# Nanobody design against a Paenibacillus DUF2642 protein

An aspartate on a strand, just past a short helix, put a negative charge beside an otherwise largely hydrophobic patch of the target, a DUF2642 domain-containing protein from Paenibacillus. The binder was a 117-residue nanobody.

Target sequence: MYYEAGRPTMPMSSATAVPPGKYMYTPELPHLMQALRPTYWVVTEPVFMDHLLMHVDQKIRLETAAGPLAGTLAGVAVDHVQIDVNGVPHHVRLSQIVYFTKA

Starting nanobody: DVQLVESGGGVVQPGGSLRLSCVASGYTSSISLMGWYRQAPGKEREKVAHITRRGNIAYADSAKGRFTISRDESKNTVYLQMNSLRPEDTAAYYCRAHTNLSPGSYWGQGTLVTVSS

Computed backbone of the complex, before any changes:
């Protein structure tokens, strides 16, 4: 037997002897584990992102792996930024930025 | 999506105070930056102040010492306390939010502040 409850709102497909208390397993646990399993992980740099965010709408210079870019910082997402260079949006991956300065 | 609603605007005498509020709704957990902008008639919109999710704050020079931005995370609300108001502060004030899901941003519809004797 495990937790008796959940009758009308929690369809159960099995009944087994289980440890005492609200058993960790429910019929929904396999679905929850699948929902929590990410497709991939990304390393975030929250302090660096915060420093970039301080310069939204300002001209900055990014030193990227492909060379320097100077333009207006339009926004910062978790994995990339948009910098507008002469009115043309450039989307630069955070992982490809070595450093930035004020322009 | 994020929606922003400003309130607290009105007519005030020079030297007076107002507190603007901006309530965020929708996917608010993605918000990384919120701020206040203003636009006086015939002028370009300009930043007034902003606050990041981590609590870093910046002010425009025109706002330093007179305006204070603050946040109540439990209410998804950002405030702009405006003190020592002057006629040149007369403008429509807009709330703006950036999210970490894209480089774009969201705007409120604005609240009017008029400073006149």
């Amino acid at each position: 037997m495990y937790y008796e409850a959940g009758r009308p709102t929690m369809p159960m497909s099995s009944a087994t002897a289980v440890p005492p208390g609200k058993y960790m397993y429910t019929p929904e646990l396999p679905h929850l584990m699948q929902a929590l399993r990410p497709t991939y992980w990304v390393v975030t740099e929250p302090v660096f992102m915060d420093h970039l965010l301080m310069h939204v709408d300002q001209k900055i210079r990014l030193e990227t792996a492909a060379g320097p870019l100077a333009g207006t910082l339009a926004g910062v997402a978790v994995d990339h930024v948009q910098i507008d260079v002469n009115g043309v949006p450039h989307h630069v991956r955070l992982s490809q930025i070595v450093y930035f300065t004020k322009a | 999506d994020v929606q922003l609603v400003e309130s607290g605007g009105g007519v005030v005498q020079p030297g007076g105070s107002l507190r603007l509020s901006c309530v965020a709704s929708g996917y608010t957990s993605s918000i990384s930056l919120m701020g206040w902008y203003r636009q006086a008639p015939g002028k370009e919109r300009e930043k007034v102040a902003h606050i990041t999710r981590r609590g870093n704050i910046a002010y425009a020079d025109s706002a330093k010492g007179r305006f204070t931005i603050s946040r109540d995370e439990s209410k998804n609300t950002v405030y702009l306390q405006m003190n020592s108001l002057r006629p040149e502060d007369t403008a429509a004030y807009y709330c703006r939010a950036h999210t970490n899901l894209s480089p774009g941003s969201y705007w409120g519809q604005g609240t009017l502040v008029t400073v006149s004797s």

Numbering runs sequentially along each chain, without an antibody scheme. That aspartate, target D57, initially met binder Y37 and R96. CDR2 lay against the target helix around D50 and M54, while CDR3 reached the strands and loop spanning G75 to Q82. All structures and shifts in binding were computed, not measured. Each mutant was compared with its parent, the best design up to that point.

## 1. R96H

Histidine replaced CDR3 R96, which formed a salt bridge with target D57. Predicted affinity fell sharply, and the mutant could not be placed on the target with confidence. Histidine is shorter than arginine and mostly uncharged, so it probably could not maintain the ion pair.

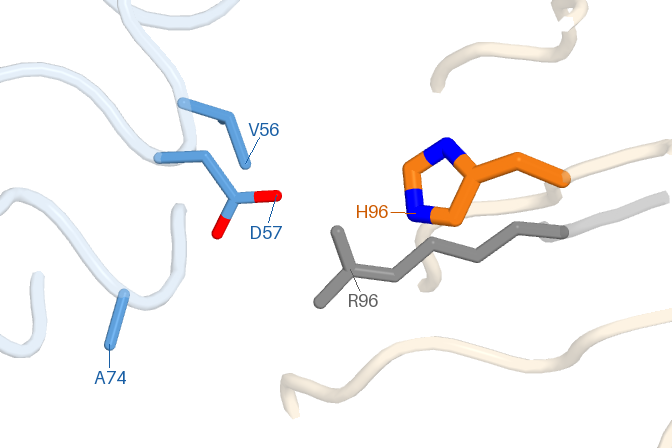
R96H near target V56, D57 and A74, with the old side chain gray, the new one orange and target residues blue. Throughout, dashed lines are the polar contacts of just the one model drawn; the text follows the consensus of the predictions, so the two can differ.

## 2. L33P/N56L

In CDR1, L33 rested against target L53 and V56; in CDR2, N56 hydrogen-bonded to target D50 and touched M54. Changing both lowered predicted affinity and left the binding geometry uncertain. Leucine cannot make the side-chain hydrogen bond, and proline may have distorted CDR1, but the two effects were not separated.

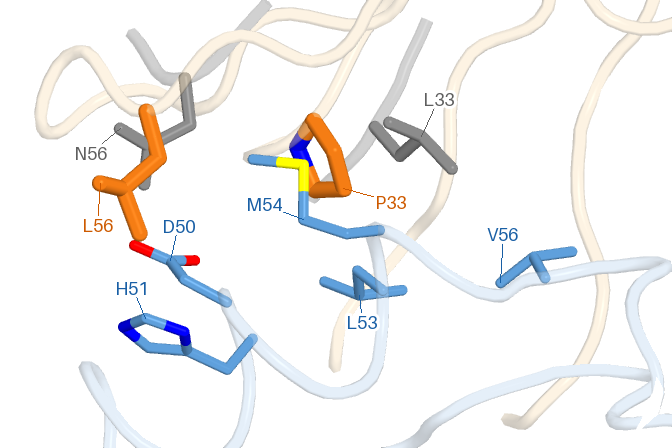
L33P and N56L beside target D50, L53, M54 and V56.

## 3. A58G/S102Q

Both positions lay at the margin, with binder A58 grazing target M54 and binder S102 grazing V76 and A77. The pair brought a large fall in predicted affinity, and no reliable complex emerged. Such faint original contacts did not explain a loss of this size.

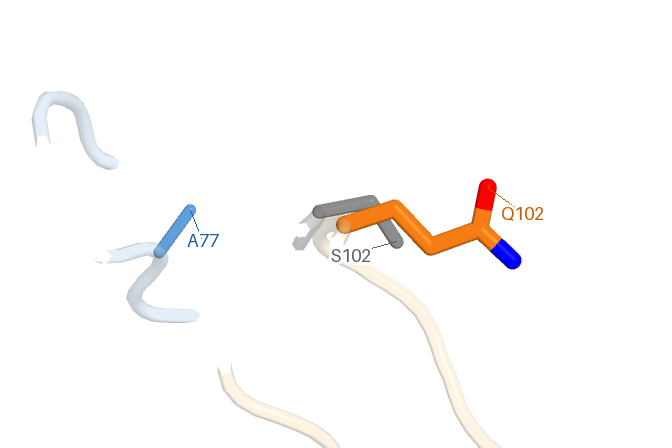
S102Q next to target A77.

## 4. S32D/A58V/S102R

This mutant altered one lightly engaged residue in each CDR: S32 near target L53 and V76, A58 near M54, and S102 near V76 and A77. Predicted affinity fell. Without a dependable structure the cause remained open, though two new charges beside hydrophobic side chains may have been costly to shield from water.

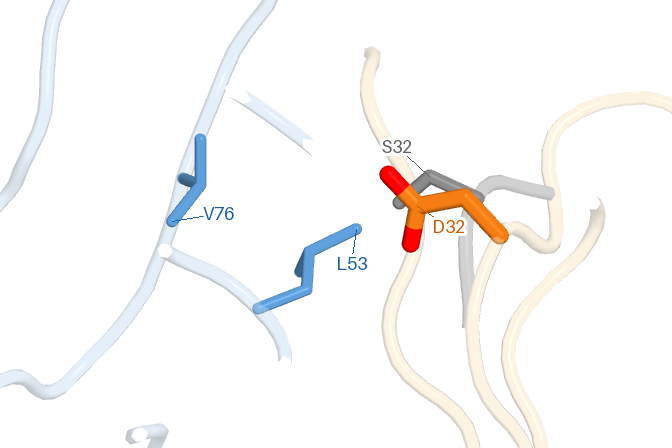
S32D with target L53 and V76.

## 5. P103E

CDR3 P103, which sat against target G75, H80 and Q82, became glutamate. Predicted affinity dropped, and the nanobody's placement became uncertain. A flexible, charged side chain was probably a poor substitute for a compact nonpolar ring lying on the target's strands.

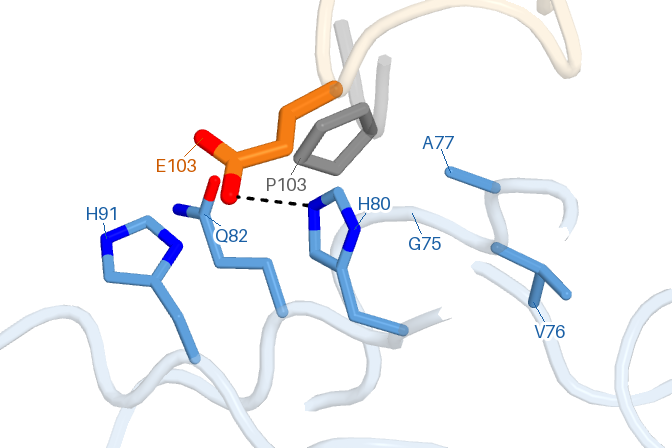
P103E among target G75, V76, H80 and Q82.

## 6. R54L

Leucine took the place of CDR2 R54, which leaned on P46 and D50 of the target helix. Predicted affinity rose, and this mutant became the parent. Binder L54 contacted target V47 and D50 and made a backbone hydrogen bond to D50, while binder T52 gained contact with target M54. The shorter nonpolar side chain seemed to suit V47 and let the loop settle against the helix.

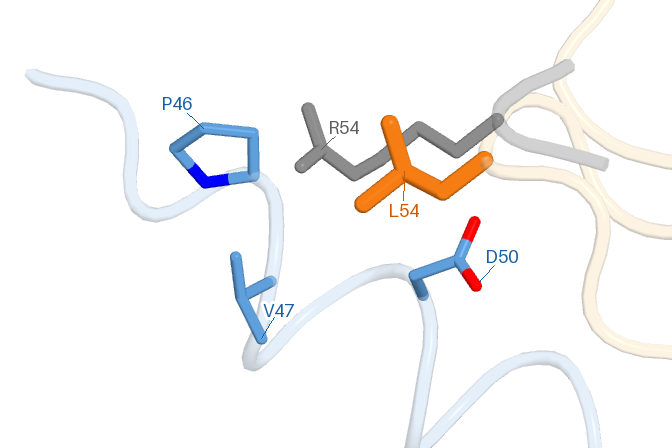
R54L beside target P46, V47 and D50.

## 7. L101P

CDR3 L101 only brushed target A77 before its change to proline. Predicted affinity fell steeply, with no trustworthy bound arrangement. The neighbouring binder residue, N100, made a backbone-to-backbone hydrogen bond with target V78. Proline restricts the main chain and lacks an amide hydrogen, so it may have disrupted that pairing.

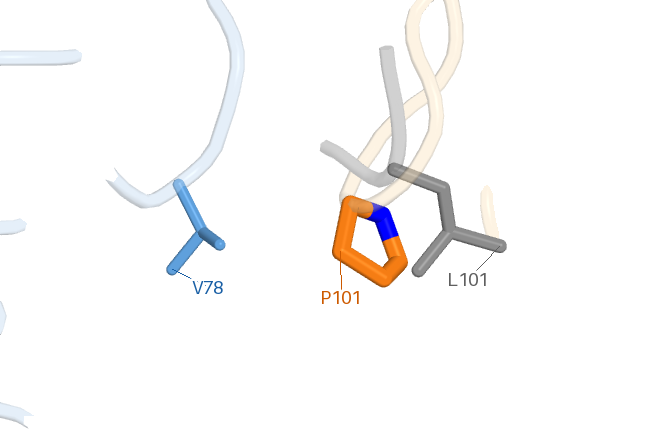
L101P near target V78.

## 8. S32I/H50I/N100R

In the parent, S32 skimmed target L53, H50 lay against M54, and N100 paired with the V78 backbone. Together the three changes lowered predicted affinity. Binder I32 made fuller contact with L53, and I50 and R100 kept their predecessors' interactions, but binder L33 lost target V56 and binder T52 lost M54. Extra bulk at position 32 may have shifted the loops, although that change was never tested alone.

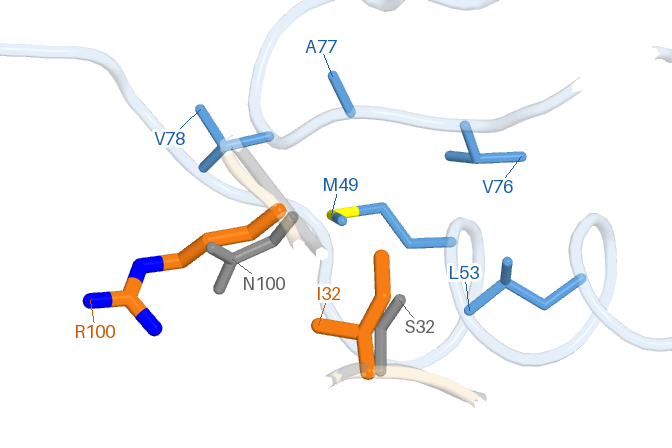
S32I and N100R with target M49, L53, V76 and V78.

## 9. A58V/H98F/N100R

Binder A58 scarcely reached target M54, H98 sat loosely by V56, A74 and G75, and N100 held the backbone bond to V78. Predicted affinity rose, and all three changes were carried forward. Binder V58 now pressed on M54, F98 covered V56 and G75, and R100 kept the backbone bond, though binder T52 lost its contact with M54. Fuller hydrophobic packing was the likely benefit, but this mutant could not assign it to one change.

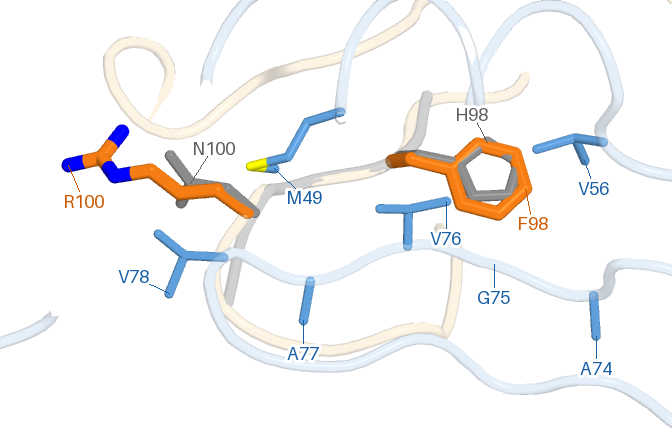
H98F and N100R alongside target V56, G75 and V78.

## 10. R53Q

Glutamine replaced CDR2 R53, which made only glancing contact with target D50. Predicted affinity was essentially unchanged, so the parent kept arginine. Q53 was just as peripheral, suggesting that the positive charge had contributed little despite the nearby aspartate.

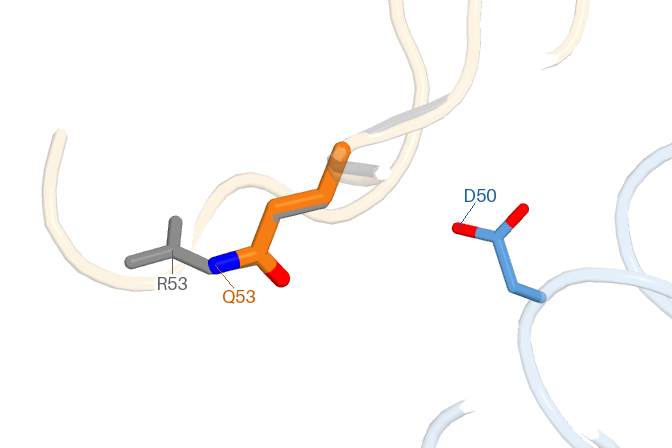
R53Q next to target D50.

## 11. T52K

CDR2 T52, tucked against target D50 and hydrogen-bonded to it, became lysine. A large drop in predicted affinity followed, and no convincing complex was found. Although lysine can pair with aspartate, it was probably too long for a space where threonine bonded at close range.

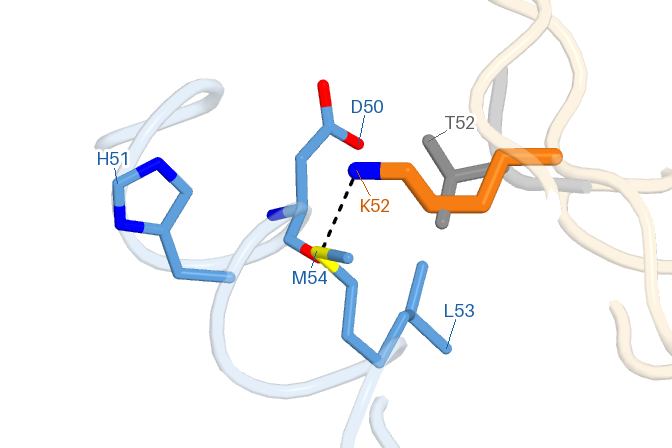
T52K beside target D50, H51, L53 and M54.

## 12. L54F/N56S/S102Q

Binder L54 touched target V47 and bonded through its backbone to D50, N56 engaged D50 and M54, and S102 grazed V76 and A77. Predicted affinity fell far below the parent's. F54 reached target P46 as well but lost the backbone bond, while S56 and Q102 kept the earlier contacts. Elsewhere, binder L33 lost target V56 and binder K47 gained a salt bridge to D57. The larger ring may have displaced CDR2, though S102Q, also present in mutant 3, could have contributed.

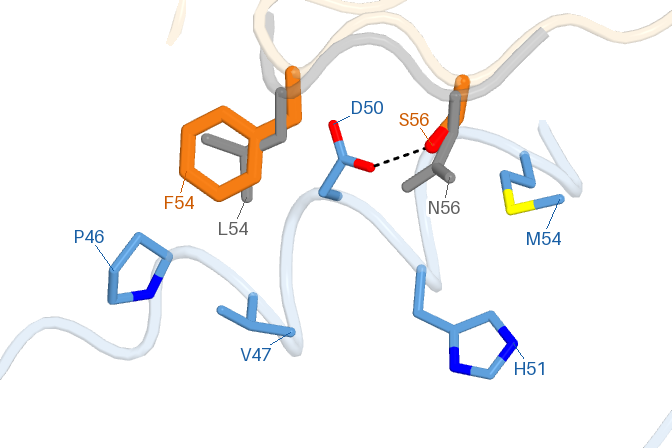
L54F and N56S with target P46, V47, D50 and M54.

## 13. F98L

CDR3 F98, which covered target V56 and G75, was changed to leucine. Predicted affinity declined. L98 held V56 but no longer reached G75. New interactions from binder K47 to target D57, and from binder H50 and T52 to target L53, did not compensate. Glycine leaves the backbone exposed, and a flat aromatic ring probably covered that surface better than a branched chain.

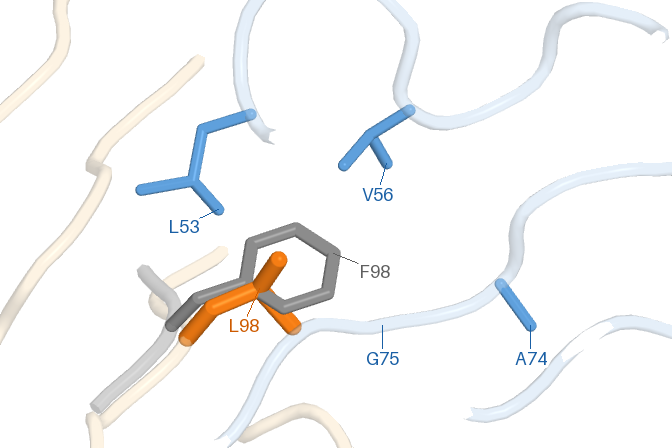
F98L near target L53, V56, A74 and G75.

## 14. H50R/P103S

Binder H50 rested on target M54, and P103 on G75, H80 and Q82. With both replaced, predicted affinity fell heavily. R50 formed a salt bridge with target D57 and hydrogen bonds to the M54 and V56 backbones, while binder K47 lost its bond to V56. S103 kept G75 and hydrogen-bonded to Q82 but lost H80. The added polar bonds may not have repaid the cost of shedding water and losing packing.

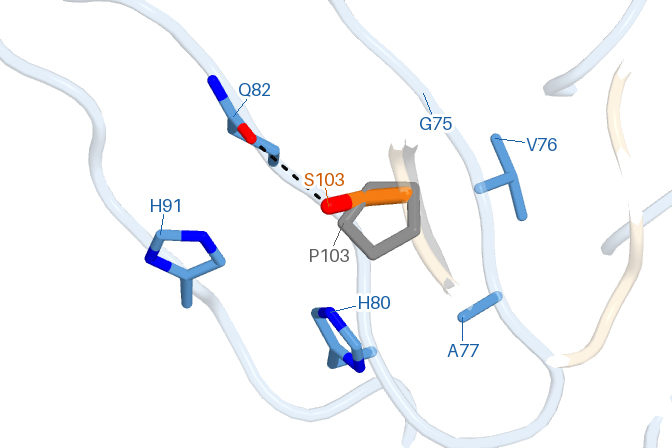
P103S among target G75, H80 and Q82.

## 15. L54S

Serine replaced binder L54, which lay against target V47 and D50 and made a backbone bond to the latter. The fall in predicted affinity was large. S54 hydrogen-bonded to D50 but gave up the packing, and binder L33 lost target V56, although binder K47 gained a salt bridge to D57. Together with mutants 6 and 12, this suggested that the position favored a nonpolar side chain of moderate size.

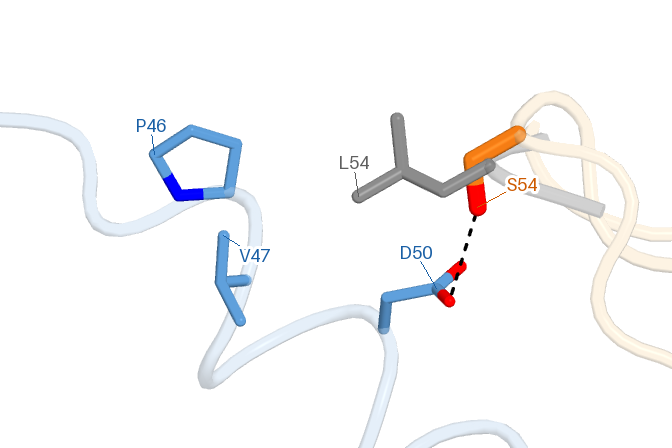
L54S beside target P46, V47 and D50.

## 16. R100K

CDR3 R100, bonded backbone to backbone with target V78, became lysine. Predicted affinity held about level, and the parent was retained. K100 made the same bond, as asparagine had earlier, consistent with an interaction that depended mainly on the path of the main chain.

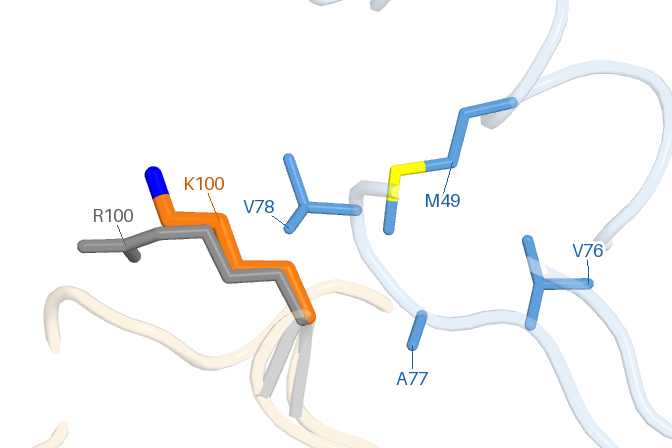
R100K with target M49, V76, A77 and V78.

## 17. S32D/R96Q

Binder S32 lightly touched target L53, and R96 supplied the salt bridge to D57. Predicted affinity plunged, and the mutant had no well-defined position on the target. Loss of the ion pair was a plausible cause, as in mutant 1, but S32D had also appeared in the unfavorable mutant 4.

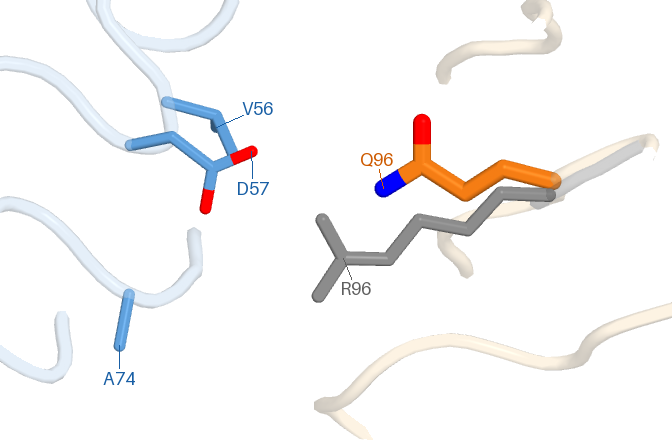
R96Q, laid onto the earlier design's pose, near target V56, D57 and A74.

## 18. R96K/R100E/L101T

All three changes lay in CDR3, where R96 paired with target D57, R100 bonded to the V78 backbone and L101 brushed A77. They sharply reduced predicted affinity, leaving no reliable structure to inspect. Keeping a positive charge at position 96 was not enough in this combination. Lysine may have lacked arginine's reach and bonding geometry, or the other changes may have unsettled the loop.

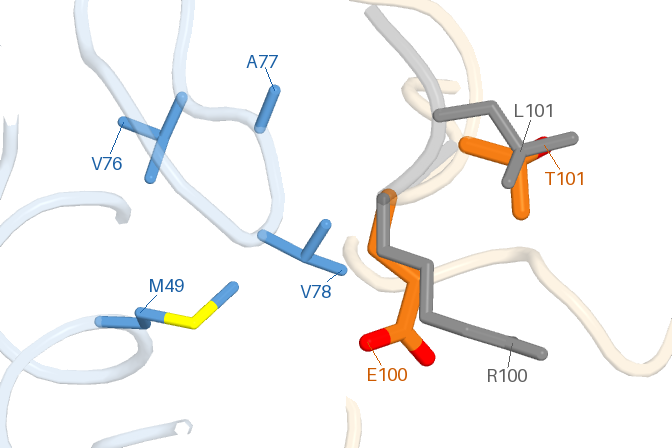
R100E and L101T beside target M49, V76, A77 and V78.

## 19. H50I/P103V

Branched nonpolar residues replaced binder H50, which contacted target M54, and P103, which contacted G75, H80 and Q82. Predicted affinity rose, and both changes were kept. I50 stayed on M54, while V103 retained proline's contacts and added target V76 and V81. Binder L33 lost target V56. Broader coverage of the strands was a likely reason for the gain, although neither change was tested alone.

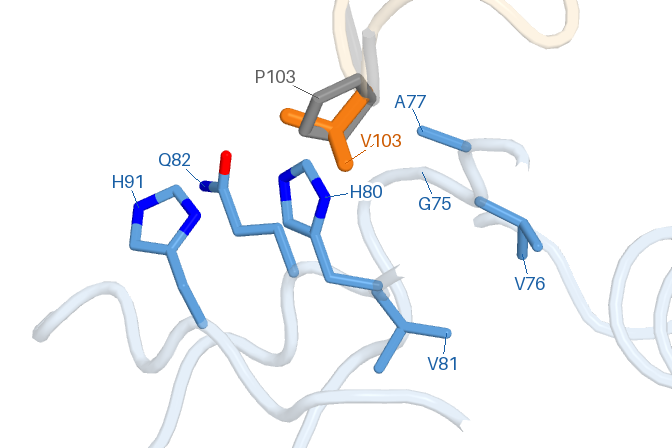
P103V among target G75, V76, H80, V81 and Q82.

## What the target wanted from a binder

Mutant 19 was the best design overall, carrying H50I/R54L/A58V/H98F/N100R/P103V. Its predicted affinity was far above that of the starting nanobody, and its interface was modelled with confidence.

Final nanobody: DVQLVESGGGVVQPGGSLRLSCVASGYTSSISLMGWYRQAPGKEREKVAIITRLGNIVYADSAKGRFTISRDESKNTVYLQMNSLRPEDTAAYYCRAFTRLSVGSYWGQGTLVTVSS

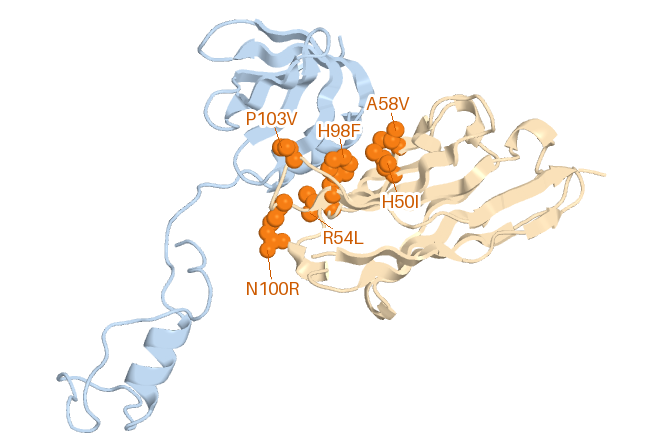
The final complex, with the target pale blue, the binder pale orange and side chains that differ from the start as orange spheres.

The predictions favored preserving the polar contacts around two target aspartates. D57 took a salt bridge from binder R96 and a hydrogen bond from Y37, with K47 bonding to the adjacent V56 backbone. D50 took hydrogen bonds from the short side chains of binder T52 and N56 and from the CDR2 backbone. At binder position 100, asparagine, arginine and lysine all supported the backbone pairing with target V78.

Around those anchors, the predictions favored closely fitted nonpolar side chains: leucine at binder position 54 against target V47, isoleucine and valine at 50 and 58 against M54, phenylalanine at 98 over V56 and G75, and valine at 103 across the strands. Single changes supported the choices at 54 and 98, whereas the others succeeded only in combination.

The predictions disfavored replacing binder R96, or introducing lysine at 52, serine at 54, proline at 101 or glutamate at 103. Mutants altered at 32 or 102 also fared poorly, though always with other changes present. Extra salt bridges to target D57 did not rescue predicted affinity in mutants that had lost nonpolar packing.